# Fitting a nanobody to a glycine-rich phosphatase loop

A glycine sits in a surface loop of this protein-tyrosine-phosphatase from Eubacteriales, with no side chain to shield its backbone from a partner. Our binder, a 112-residue nanobody, is modelled against that loop and its surroundings. Every structure and binding effect here is inferred by computation, not observed.

Target sequence: MTGYWDIHNHILPGVDDGSGCMRETMEMLEEEYRQGVRHIVFTPHYRRGMFAIPREEIQTVYARVCEMAADRFPEMEFYLGCEYYIHSDASVERLRGNPKYYMAGSRTVLMEFAYEASYAWIMQTVSEVRQMGLQPVVAHAERYECLYKGRDRVAELKTQGAYIQINCESILGKCGRKAKHFCMKLLKEDQIDLMASDAHDTEYRIVNIREAAELISRKFGQEKVETIFIHIPKKIILT

Starting nanobody: EVQLVESGGGLVQAGGSLRLSCVASGIIIDDSYLAWYRQPPGNERDWVATILDDFKMYADSVKGRFTVSRDNAKNTLYLQMNSLEPEDTATYYCWDAVHKIWGQGTLVTVSS

Predicted complex (target, then binder):
Amino acid sequence: MTGYWDIHNHILPGVDDGSGCMRETMEMLEEEYRQGVRHIVFTPHYRRGMFAIPREEIQTVYARVCEMAADRFPEMEFYLGCEYYIHSDASVERLRGNPKYYMAGSRTVLMEFAYEASYAWIMQTVSEVRQMGLQPVVAHAERYECLYKGRDRVAELKTQGAYIQINCESILGKCGRKAKHFCMKLLKEDQIDLMASDAHDTEYRIVNIREAAELISRKFGQEKVETIFIHIPKKIILT
Amino acid sequence: EVQLVESGGGLVQAGGSLRLSCVASGIIIDDSYLAWYRQPPGNERDWVATILDDFKMYADSVKGRFTVSRDNAKNTLYLQMNSLEPEDTATYYCWDAVHKIWGQGTLVTVSS
């Protein structure tokens, strides 16, 4: 099957803790293409104090990757997004009217929190981002300790208008049994909107979209695969 | 054993120049995207410059004054800093994107 979206990855070279060179970037794109991915939203980290190269310079790197990739992957479509780190009221307020932090030309924001962030902080942020007329996506929700506590916290975030994204590596067991069990529970409860590779390299945190899609197809059916990997991504990025 | 070591920092008068070096040991950096960051006293670490093969990018605050370069034979990244201003005072760090490691930093102090 082809036509998958990967809406969360660190494939752009040299701009964060993901790919370190153009050769590694091209290898990762080749693997995406081989696995049936046809739409890639590059989401380099934006986190003041660590990785905060201005969007204009990220755009230059993005353009160079697209130029090199065009002949190699003729059916691949590329978009530029951001994995935006939320750590303060100032970081939340910075999103207002600043589309350089959004996913491509959409009003969608891929939001990352500290792993030990409080539930109250995540919920407050979702509510505030919604009030700005933006669509929040909670990145790799299975990494936040607070969401494992309590009975219905992910459902409550969705009720406040968040989309929930989990990493493919988590359902494949690469982040331990606890994370896998949590993700499978959320899938059974129909609480997951998006899955993505969160790929960083070619050795340890790799592109794994096909294996994840095959697992979802076996456990939940092909319609769930198309919803998570195609329809919802298309909705939040293109409309 | 694997490390990046910055050097060349120090005290300099405004308008002066410094050249920072970042020497890699235990790894080869010639294929890496390499960057300089700086952390002003009491502030967050900020991006300064990146070198991507022959392509170079600079923060607006340093364009025209700073030049990043590398010498692969010496396994070394450089930052040439000209027309220094007090606002350039910071600890300067190098970063190797392939190996995902930081140096320990070198302090640059620019006096009025």
């Amino acid at each position: 099957m082809t036509g998958y979206w990967d809406i969360h990855n660190h494939i752009l070279p040299g701009v964060d803790d993901g790919s370190g060179c153009m050769r590694e970037t091209m290898e990762m794109l080749e693997e995406e293409y081989r696995q049936g991915v046809r739409h890639i939203v590059f989401t380099p980290h934006y986190r003041r104090g660590m990785f905060a190269i201005p969007r204009e310079e990220i755009q230059t790197v993005y353009a160079r990757v697209c130029e090199m990739a065009a002949d190699r992957f003729p059916e691949m479509e590329f978009y530029l997004g951001c994995e935006y780190y939320i750590h303060s009221d100032a970081s939340v307020e910075r999103l207002r009217g600043n589309p350089k932090y959004y996913m491509a030309g959409s009003r969608t924001v891929l939001m990352e929190f500290a792993y030990e962030a409080s539930y109250a902080w995540i919920m407050q942020t979702v509510s505030e981002v919604r009030q700005m007329g933006l669509q929040p996506v909670v990145a790799h929700a299975e990494r936040y300790e607070c969401l494992y506590k309590g009975r219905d916290r992910v459902a409550e975030l969705k009720t406040q208008g968040a989309y929930i994204q989990i990493n493919c590596e988590s359902i494949l067991g690469k982040c331990g049994r606890k994370a896998k069990h949590f993700c499978m529970k959320l899938l059974k409860e129909d609480q997951i909107d998006l899955m993505a590779s969160d790929a960083h390299d070619t050795e340890y945190r790799i592109v794994n979209i096909r294996e994840a899609a095959e697992l979802i197809s076996r456990k939940f059916g092909q319609e769930k695969v198309e919803t998570i990997f195609i329809h919802i991504p298309k909705k939040i990025i293109l409309t | 054993e694997v490390q990046l070591v910055e050097s060349g920092g120090g005290l300099v008068q405004a308008g002066g120049s410094l050249r920072l070096s970042c020497v890699a040991s235990g790894i080869i950096i010639d294929d890496s995207y390499l960057a300089w960051y700086r952390q002003p006293p009491g502030n967050e670490r900020d991006w300064v410059a990146t070198i991507l093969d022959d392509f170079k990018m600079y923060a607006d605050s340093v364009k025209g004054r700073f030049t990043v370069s590398r010498d692969n034979a010496k396994n070394t990244l450089y930052l040439q800093m000209n027309s220094l201003e007090p606002e350039d005072t910071a600890t300067y760090y190098c970063w190797d994107a392939v190996h995902k490691i930081w140096g320990q930093g070198t302090l640059v102090t620019v006096s009025s």

Numbering runs sequentially along each chain, without an antibody scheme. The glycine is the target's Gly20, in a loop that also holds Pro13, Gly14, Asp17, Gly18 and Cys21. Nearby lie a second loop, Arg48 to Pro54, and a helix carrying Glu57, Thr60, Val61 and Arg64. The nanobody's CDR1 and CDR3 cover the glycine-rich loop, CDR2 meets the helix, and mostly framework residues face the second loop.

Each mutant is compared with the parent, meaning the best design so far, and changes carry forward only when a mutant takes its place.

## Around Gly20

With Ser32→Arg, predicted binding weakens relative to the parent. The binder's serine only grazes the target's Gly20, and the arginine mutant has no reliable pose. A long, charged side chain may be hard to accommodate here.

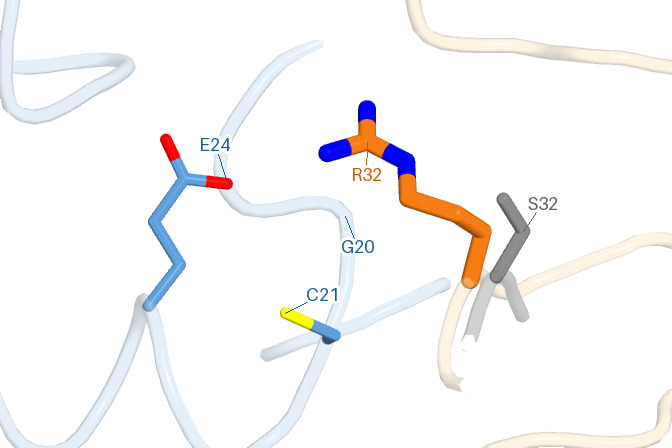
Ser32→Arg near Gly20, Cys21 and Glu24, with the old side chain gray, the new one orange and target residues blue. In every panel, a dashed line is a polar contact in that particular model; the discussion ignores those that don't recur across predictions.

Tyr33→His likely makes a poorer binder. The tyrosine lies against the target's Pro13, Gly14, Gly20 and Cys21, and its backbone hydrogen-bonds to that of Gly20. Histidine could in principle keep that bond, yet the complex cannot be modelled with confidence.

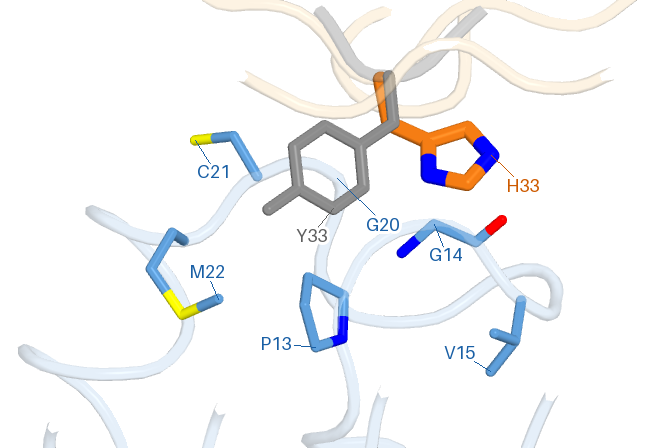
Tyr33→His beside target residues Pro13, Gly14, Gly20 and Cys21.

Next is Lys100→His, predicted to bind far more loosely. The CDR3 lysine rests on the target's Asp17 and Gly18 and hydrogen-bonds to the Gly18 backbone. No clear pose emerges with histidine, which may lack the reach and positive charge that suit this acidic spot.

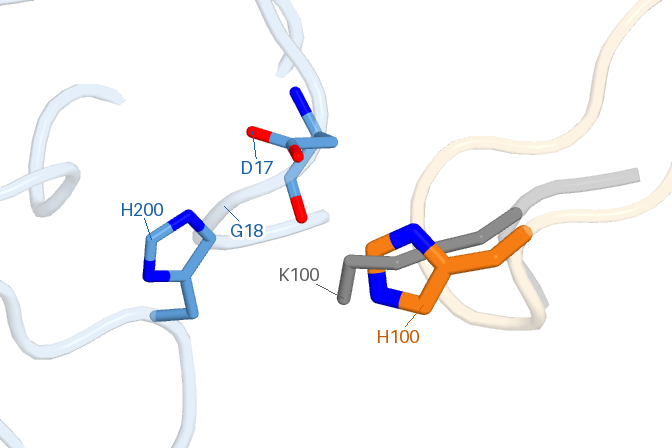
Lys100→His with target residues Asp17, Gly18 and His200.

For Tyr33→Leu, the prediction is much weaker binding. Tyrosine's packing and backbone bond give way to an uncertain placement, suggesting that a hydrophobic side chain alone is not enough for this loop.

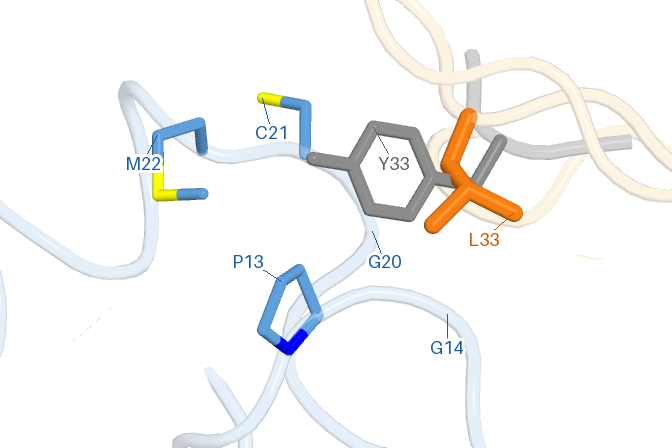
Tyr33→Leu beside target residues Pro13, Gly14, Gly20 and Cys21.

Asp31→Glu/Tyr33→Asn/Val98→Gly is likely a poorer binder than the parent. Glu31 forms a salt bridge with the target's Arg23, where aspartate only brushed the loop. Asn33 keeps the Gly20 backbone bond and adds one to Pro13, but leaves Cys21. Gly98 gives up nearly all of valine's packing on Gly20 and Cys21. That loss may outweigh the new bonds, though the changes cannot be judged separately.

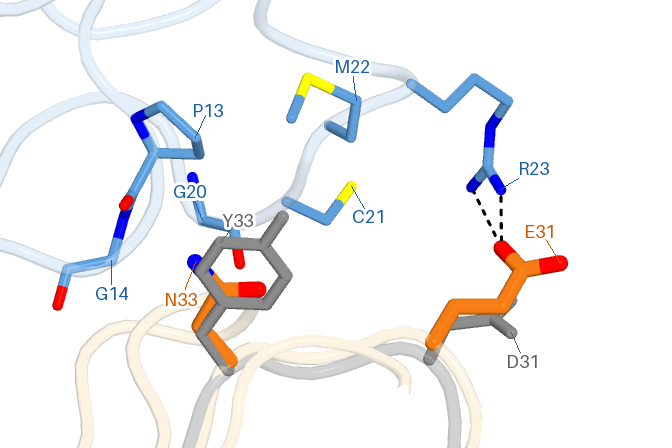
Tyr33→Asn and Asp31→Glu with target residues Pro13, Gly14, Gly20 and Arg23.

## The helix and the neighboring loop

Phe55→Leu gives a far tighter predicted binder and becomes the parent. Both side chains pack on the target's Thr60 and Arg64. Elsewhere, the binder's Leu52 gains contact with Pro13, while Tyr33 leaves Cys21 and Glu44 loses packing on Arg48 and Gly49. The smaller leucine may let CDR2 settle better, but the contacts do not explain so large a gain.

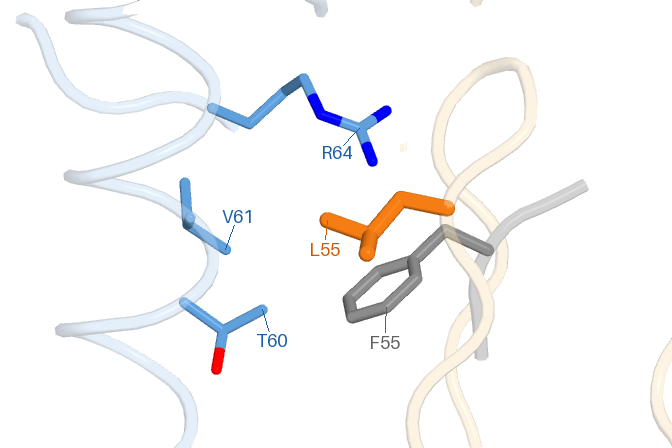
Phe55→Leu facing target residues Thr60, Val61 and Arg64.

With Asp31→Phe/Asp53→Val/Val98→Phe, predicted binding falls sharply. In the current parent, Asp31 touches the target's Cys21 and pairs with Arg23, Asp53 skims Met22, and Val98 covers Gly20 and Cys21. The mutant has no dependable pose, and either lost charge or added bulk could be responsible.

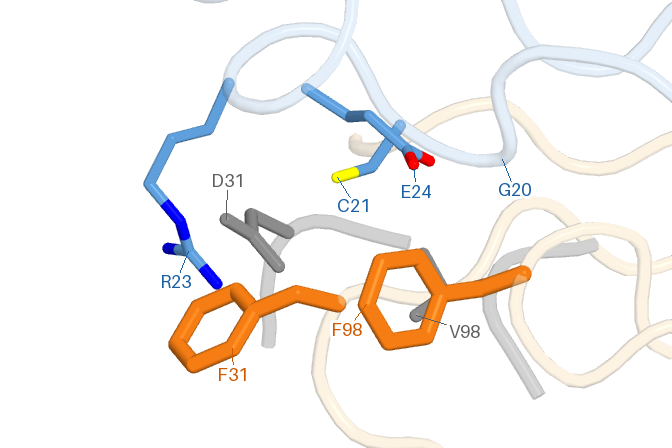
Val98→Phe and Asp31→Phe near target residues Gly20, Cys21, Arg23 and Glu24.

Tyr33→Asn/Leu55→Thr/Ala97→His is likely on par with the parent, which stays. Asn33 hydrogen-bonds to the target's Gly20 backbone but loses tyrosine's packing, Thr55 hardly reaches the helix, and His97 extends alanine's Gly20 contact to Gly14. The nanobody shifts, gaining framework contacts with Gly49 and Met50 while losing salt bridges to Arg23 and Arg64. These gains and losses seem to cancel.

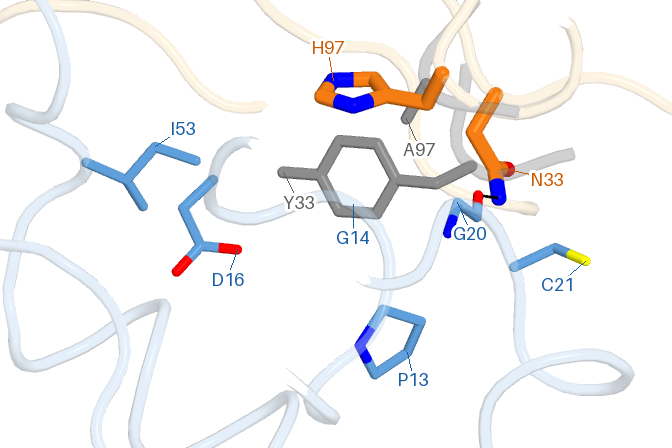
Tyr33→Asn and Ala97→His around target residues Pro13, Gly14 and Gly20.

Leu52→Phe yields a looser binder in the model. Leucine packs on the target's Pro13, whereas phenylalanine lies on Met22. The binder's Leu55 and Met57 both lose Thr60, and new contacts with Cys21, Gly49 and Ile53 apparently do not compensate.

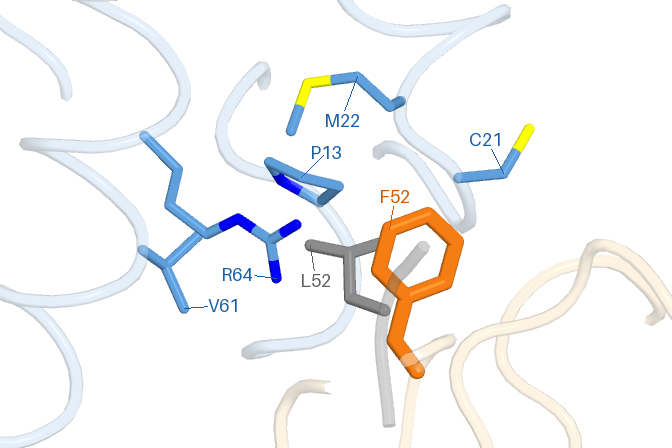
Leu52→Phe among target residues Pro13, Met22 and Val61.

For Asp31→Trp/Leu55→Glu/Ala97→Thr, computed binding is greatly weakened. The changes remove the acid that pairs with the target's Arg23, put a charge where leucine packs on Thr60 and Arg64, and enlarge the residue against Gly20. Without a trustworthy pose, none can be singled out.

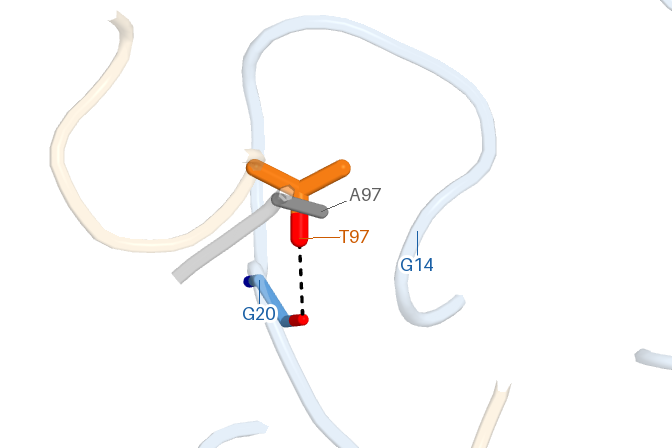
Ala97→Thr beside target residues Gly14 and Gly20.

Asp53→Tyr likely makes a far poorer binder. The aspartate scarcely touches the target's Met22, yet the mutant has no well-defined pose. The contacts do not explain this; aspartate may help shape CDR2, or the ring may not fit.

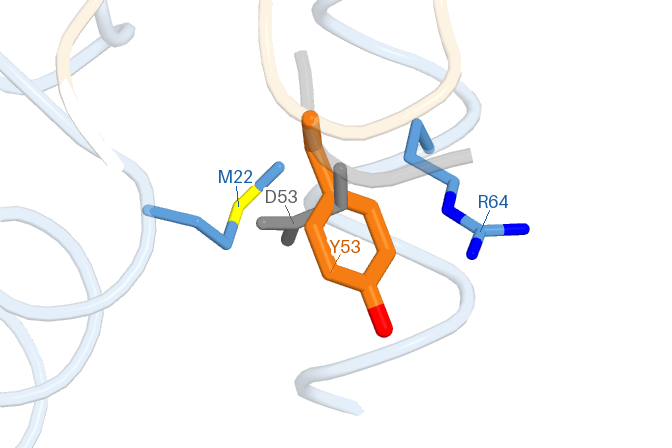
Asp53→Tyr near target residues Met22 and Arg64.

## Along Pro13 and Gly14

Tyr33→Trp is expected to bind much more loosely than the parent. Tyrosine packs on the target's Pro13 and Gly14 and makes the backbone bond to Gly20, while tryptophan leaves the complex uncertain. Its double ring may be too broad to sit so close to the loop.

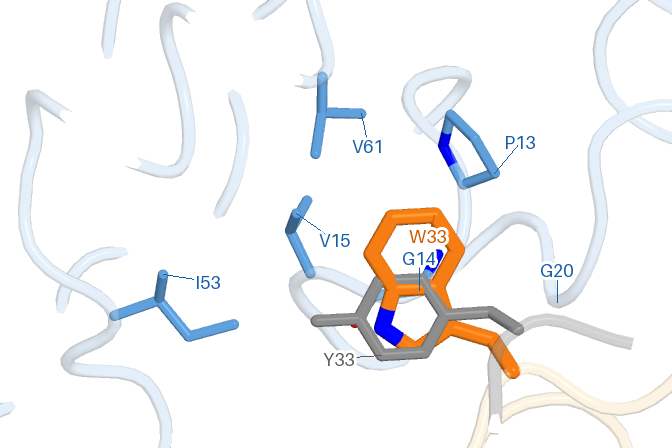
Tyr33→Trp with target residues Pro13, Gly14, Val15 and Gly20.

With Tyr33→Thr, predicted binding improves, and this mutant becomes the parent. Threonine gives up the target's Pro13 but keeps Gly14 and the backbone bond to Gly20. It also adds a side-chain hydrogen bond to the Gly20 backbone, and the binder's Trp47 regains Ile53. A short polar group seems well matched to exposed backbone, which histidine, leucine and tryptophan may be unable to engage in the same way.

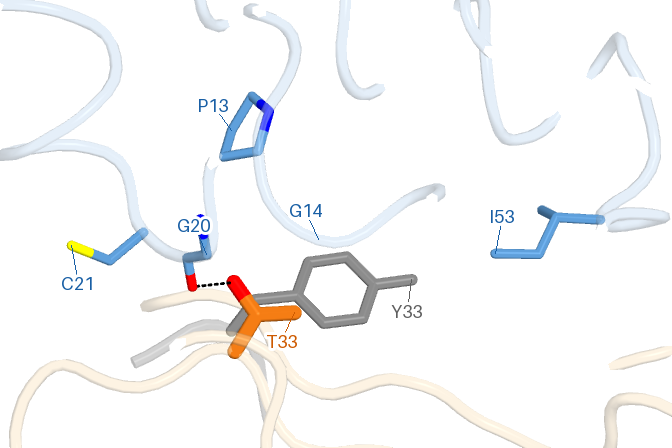
Tyr33→Thr with target residues Pro13, Gly14, Gly20 and Ile53.

Leu52→Tyr/Met57→Leu/Val98→Leu is likely a better binder still, and all three changes carry forward. Tyr52 keeps the packing on the target's Pro13, hydrogen-bonds to its backbone and reaches Val61. Leu57 retains Thr60 but drops methionine's contacts with Glu57 and Val61, while Leu98 covers Gly20 and Cys21 as valine did. The binder's Trp102 gains Phe51, though its Asp60 comes close to the like-charged Glu57. Tyrosine's hydroxyl, which phenylalanine lacks, may contribute, but no mutant isolates it.

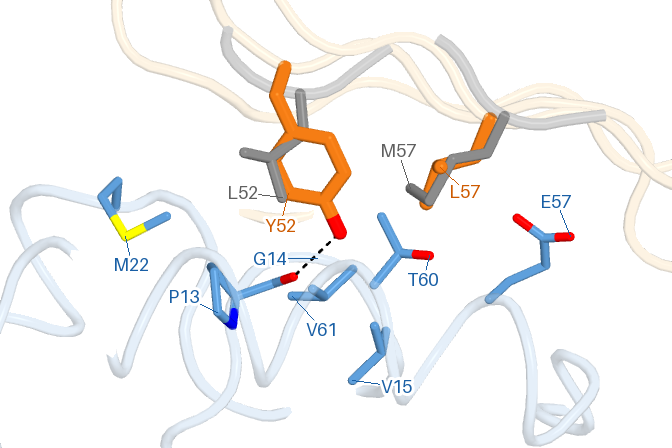
Leu52→Tyr and Met57→Leu between the target's Pro13 and its helix residues Glu57, Thr60 and Val61.

Thr50→Ile/Tyr52→Asp/Tyr58→Ala produces a looser predicted binder. Ile50 packs on the target's Gly14, which threonine only brushed, and position 58 stays marginal to Glu57. Asp52 loses tyrosine's contacts with Pro13 and Val61 and merely grazes Met22, while the binder's Leu55 leaves Thr60. Despite new contacts with Gly14 and Gly49, these losses plausibly dominate, though the three changes are not separated.

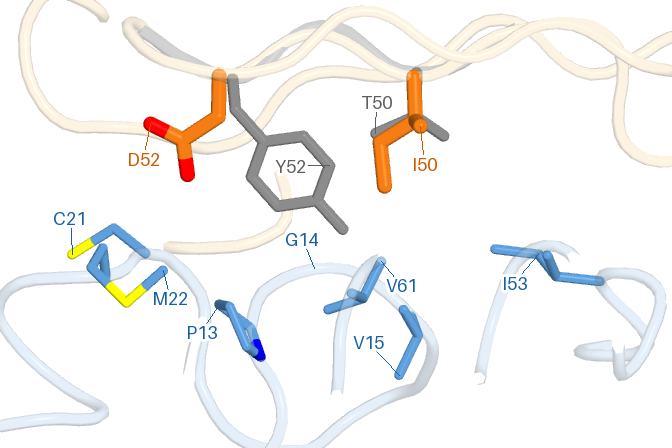
Tyr52→Asp and Thr50→Ile near target residues Pro13, Gly14, Met22 and Val61.

For Ala97→Phe, computed binding is weaker. Alanine touches the target's Gly20, and phenylalanine adds Gly14 and Val15, but the binder's Trp102 loses Phe51. The larger side chain may gain local packing at the cost of fit elsewhere.

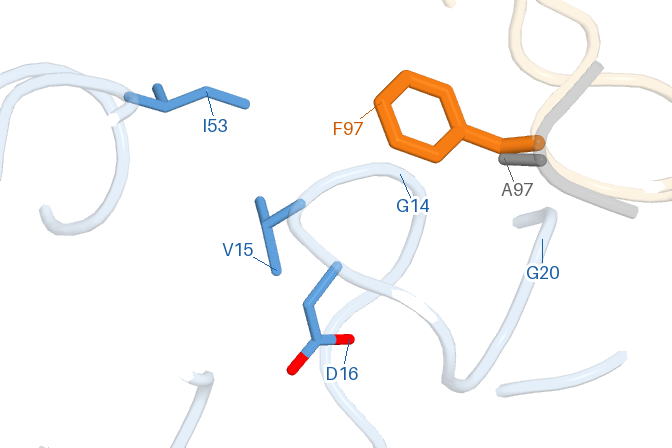
Ala97→Phe against target residues Gly14, Val15 and Gly20.

## What this target wants

The best design carries Tyr33→Thr/Leu52→Tyr/Phe55→Leu/Met57→Leu/Val98→Leu. It is predicted to bind far better than the start, with a confidently modelled interface.

Final nanobody: EVQLVESGGGLVQAGGSLRLSCVASGIIIDDSTLAWYRQPPGNERDWVATIYDDLKLYADSVKGRFTVSRDNAKNTLYLQMNSLEPEDTATYYCWDALHKIWGQGTLVTVSS

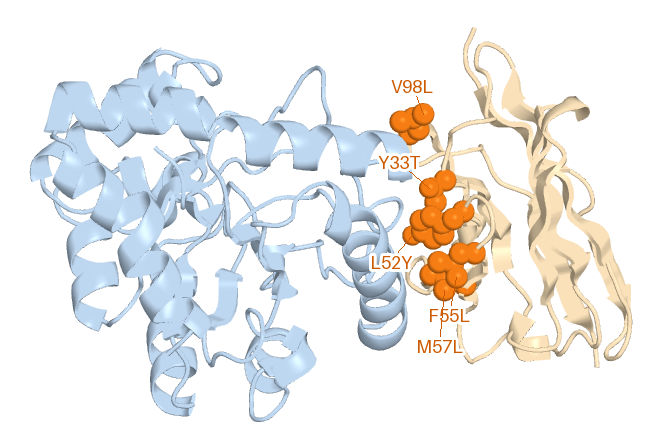
The final complex, with the target pale blue, the binder pale orange and side chains that differ from the start as orange spheres.

At the glycine-rich loop, the predictions favor hydrogen bonds to exposed backbone: a small polar threonine at binder position 33 for Gly20, and lysine at 100 for Gly18. Tyrosine at 52 does the same for Pro13, though its support comes from a combined change. Alanine at 97 and an aliphatic residue at 98 supply close packing.

At the helix, they favor leucine over phenylalanine at 55, with Leu57 alongside it on the target's Thr60. The binder's Trp47 covers Ile53 and Pro54, while Trp95 and Trp102 meet Phe51. Salt bridges join its Asp31, Glu44, Asp54 and Lys63 to the target's Arg23, Arg48, Arg64 and Glu57, respectively, though none is tested alone.

The predictions argue against arginine at 32, histidine, leucine or tryptophan at 33, phenylalanine at 52 or 97, tyrosine at 53 and histidine at 100. On this surface, they tend to reward a well-placed hydrogen bond or a compact fit over added bulk.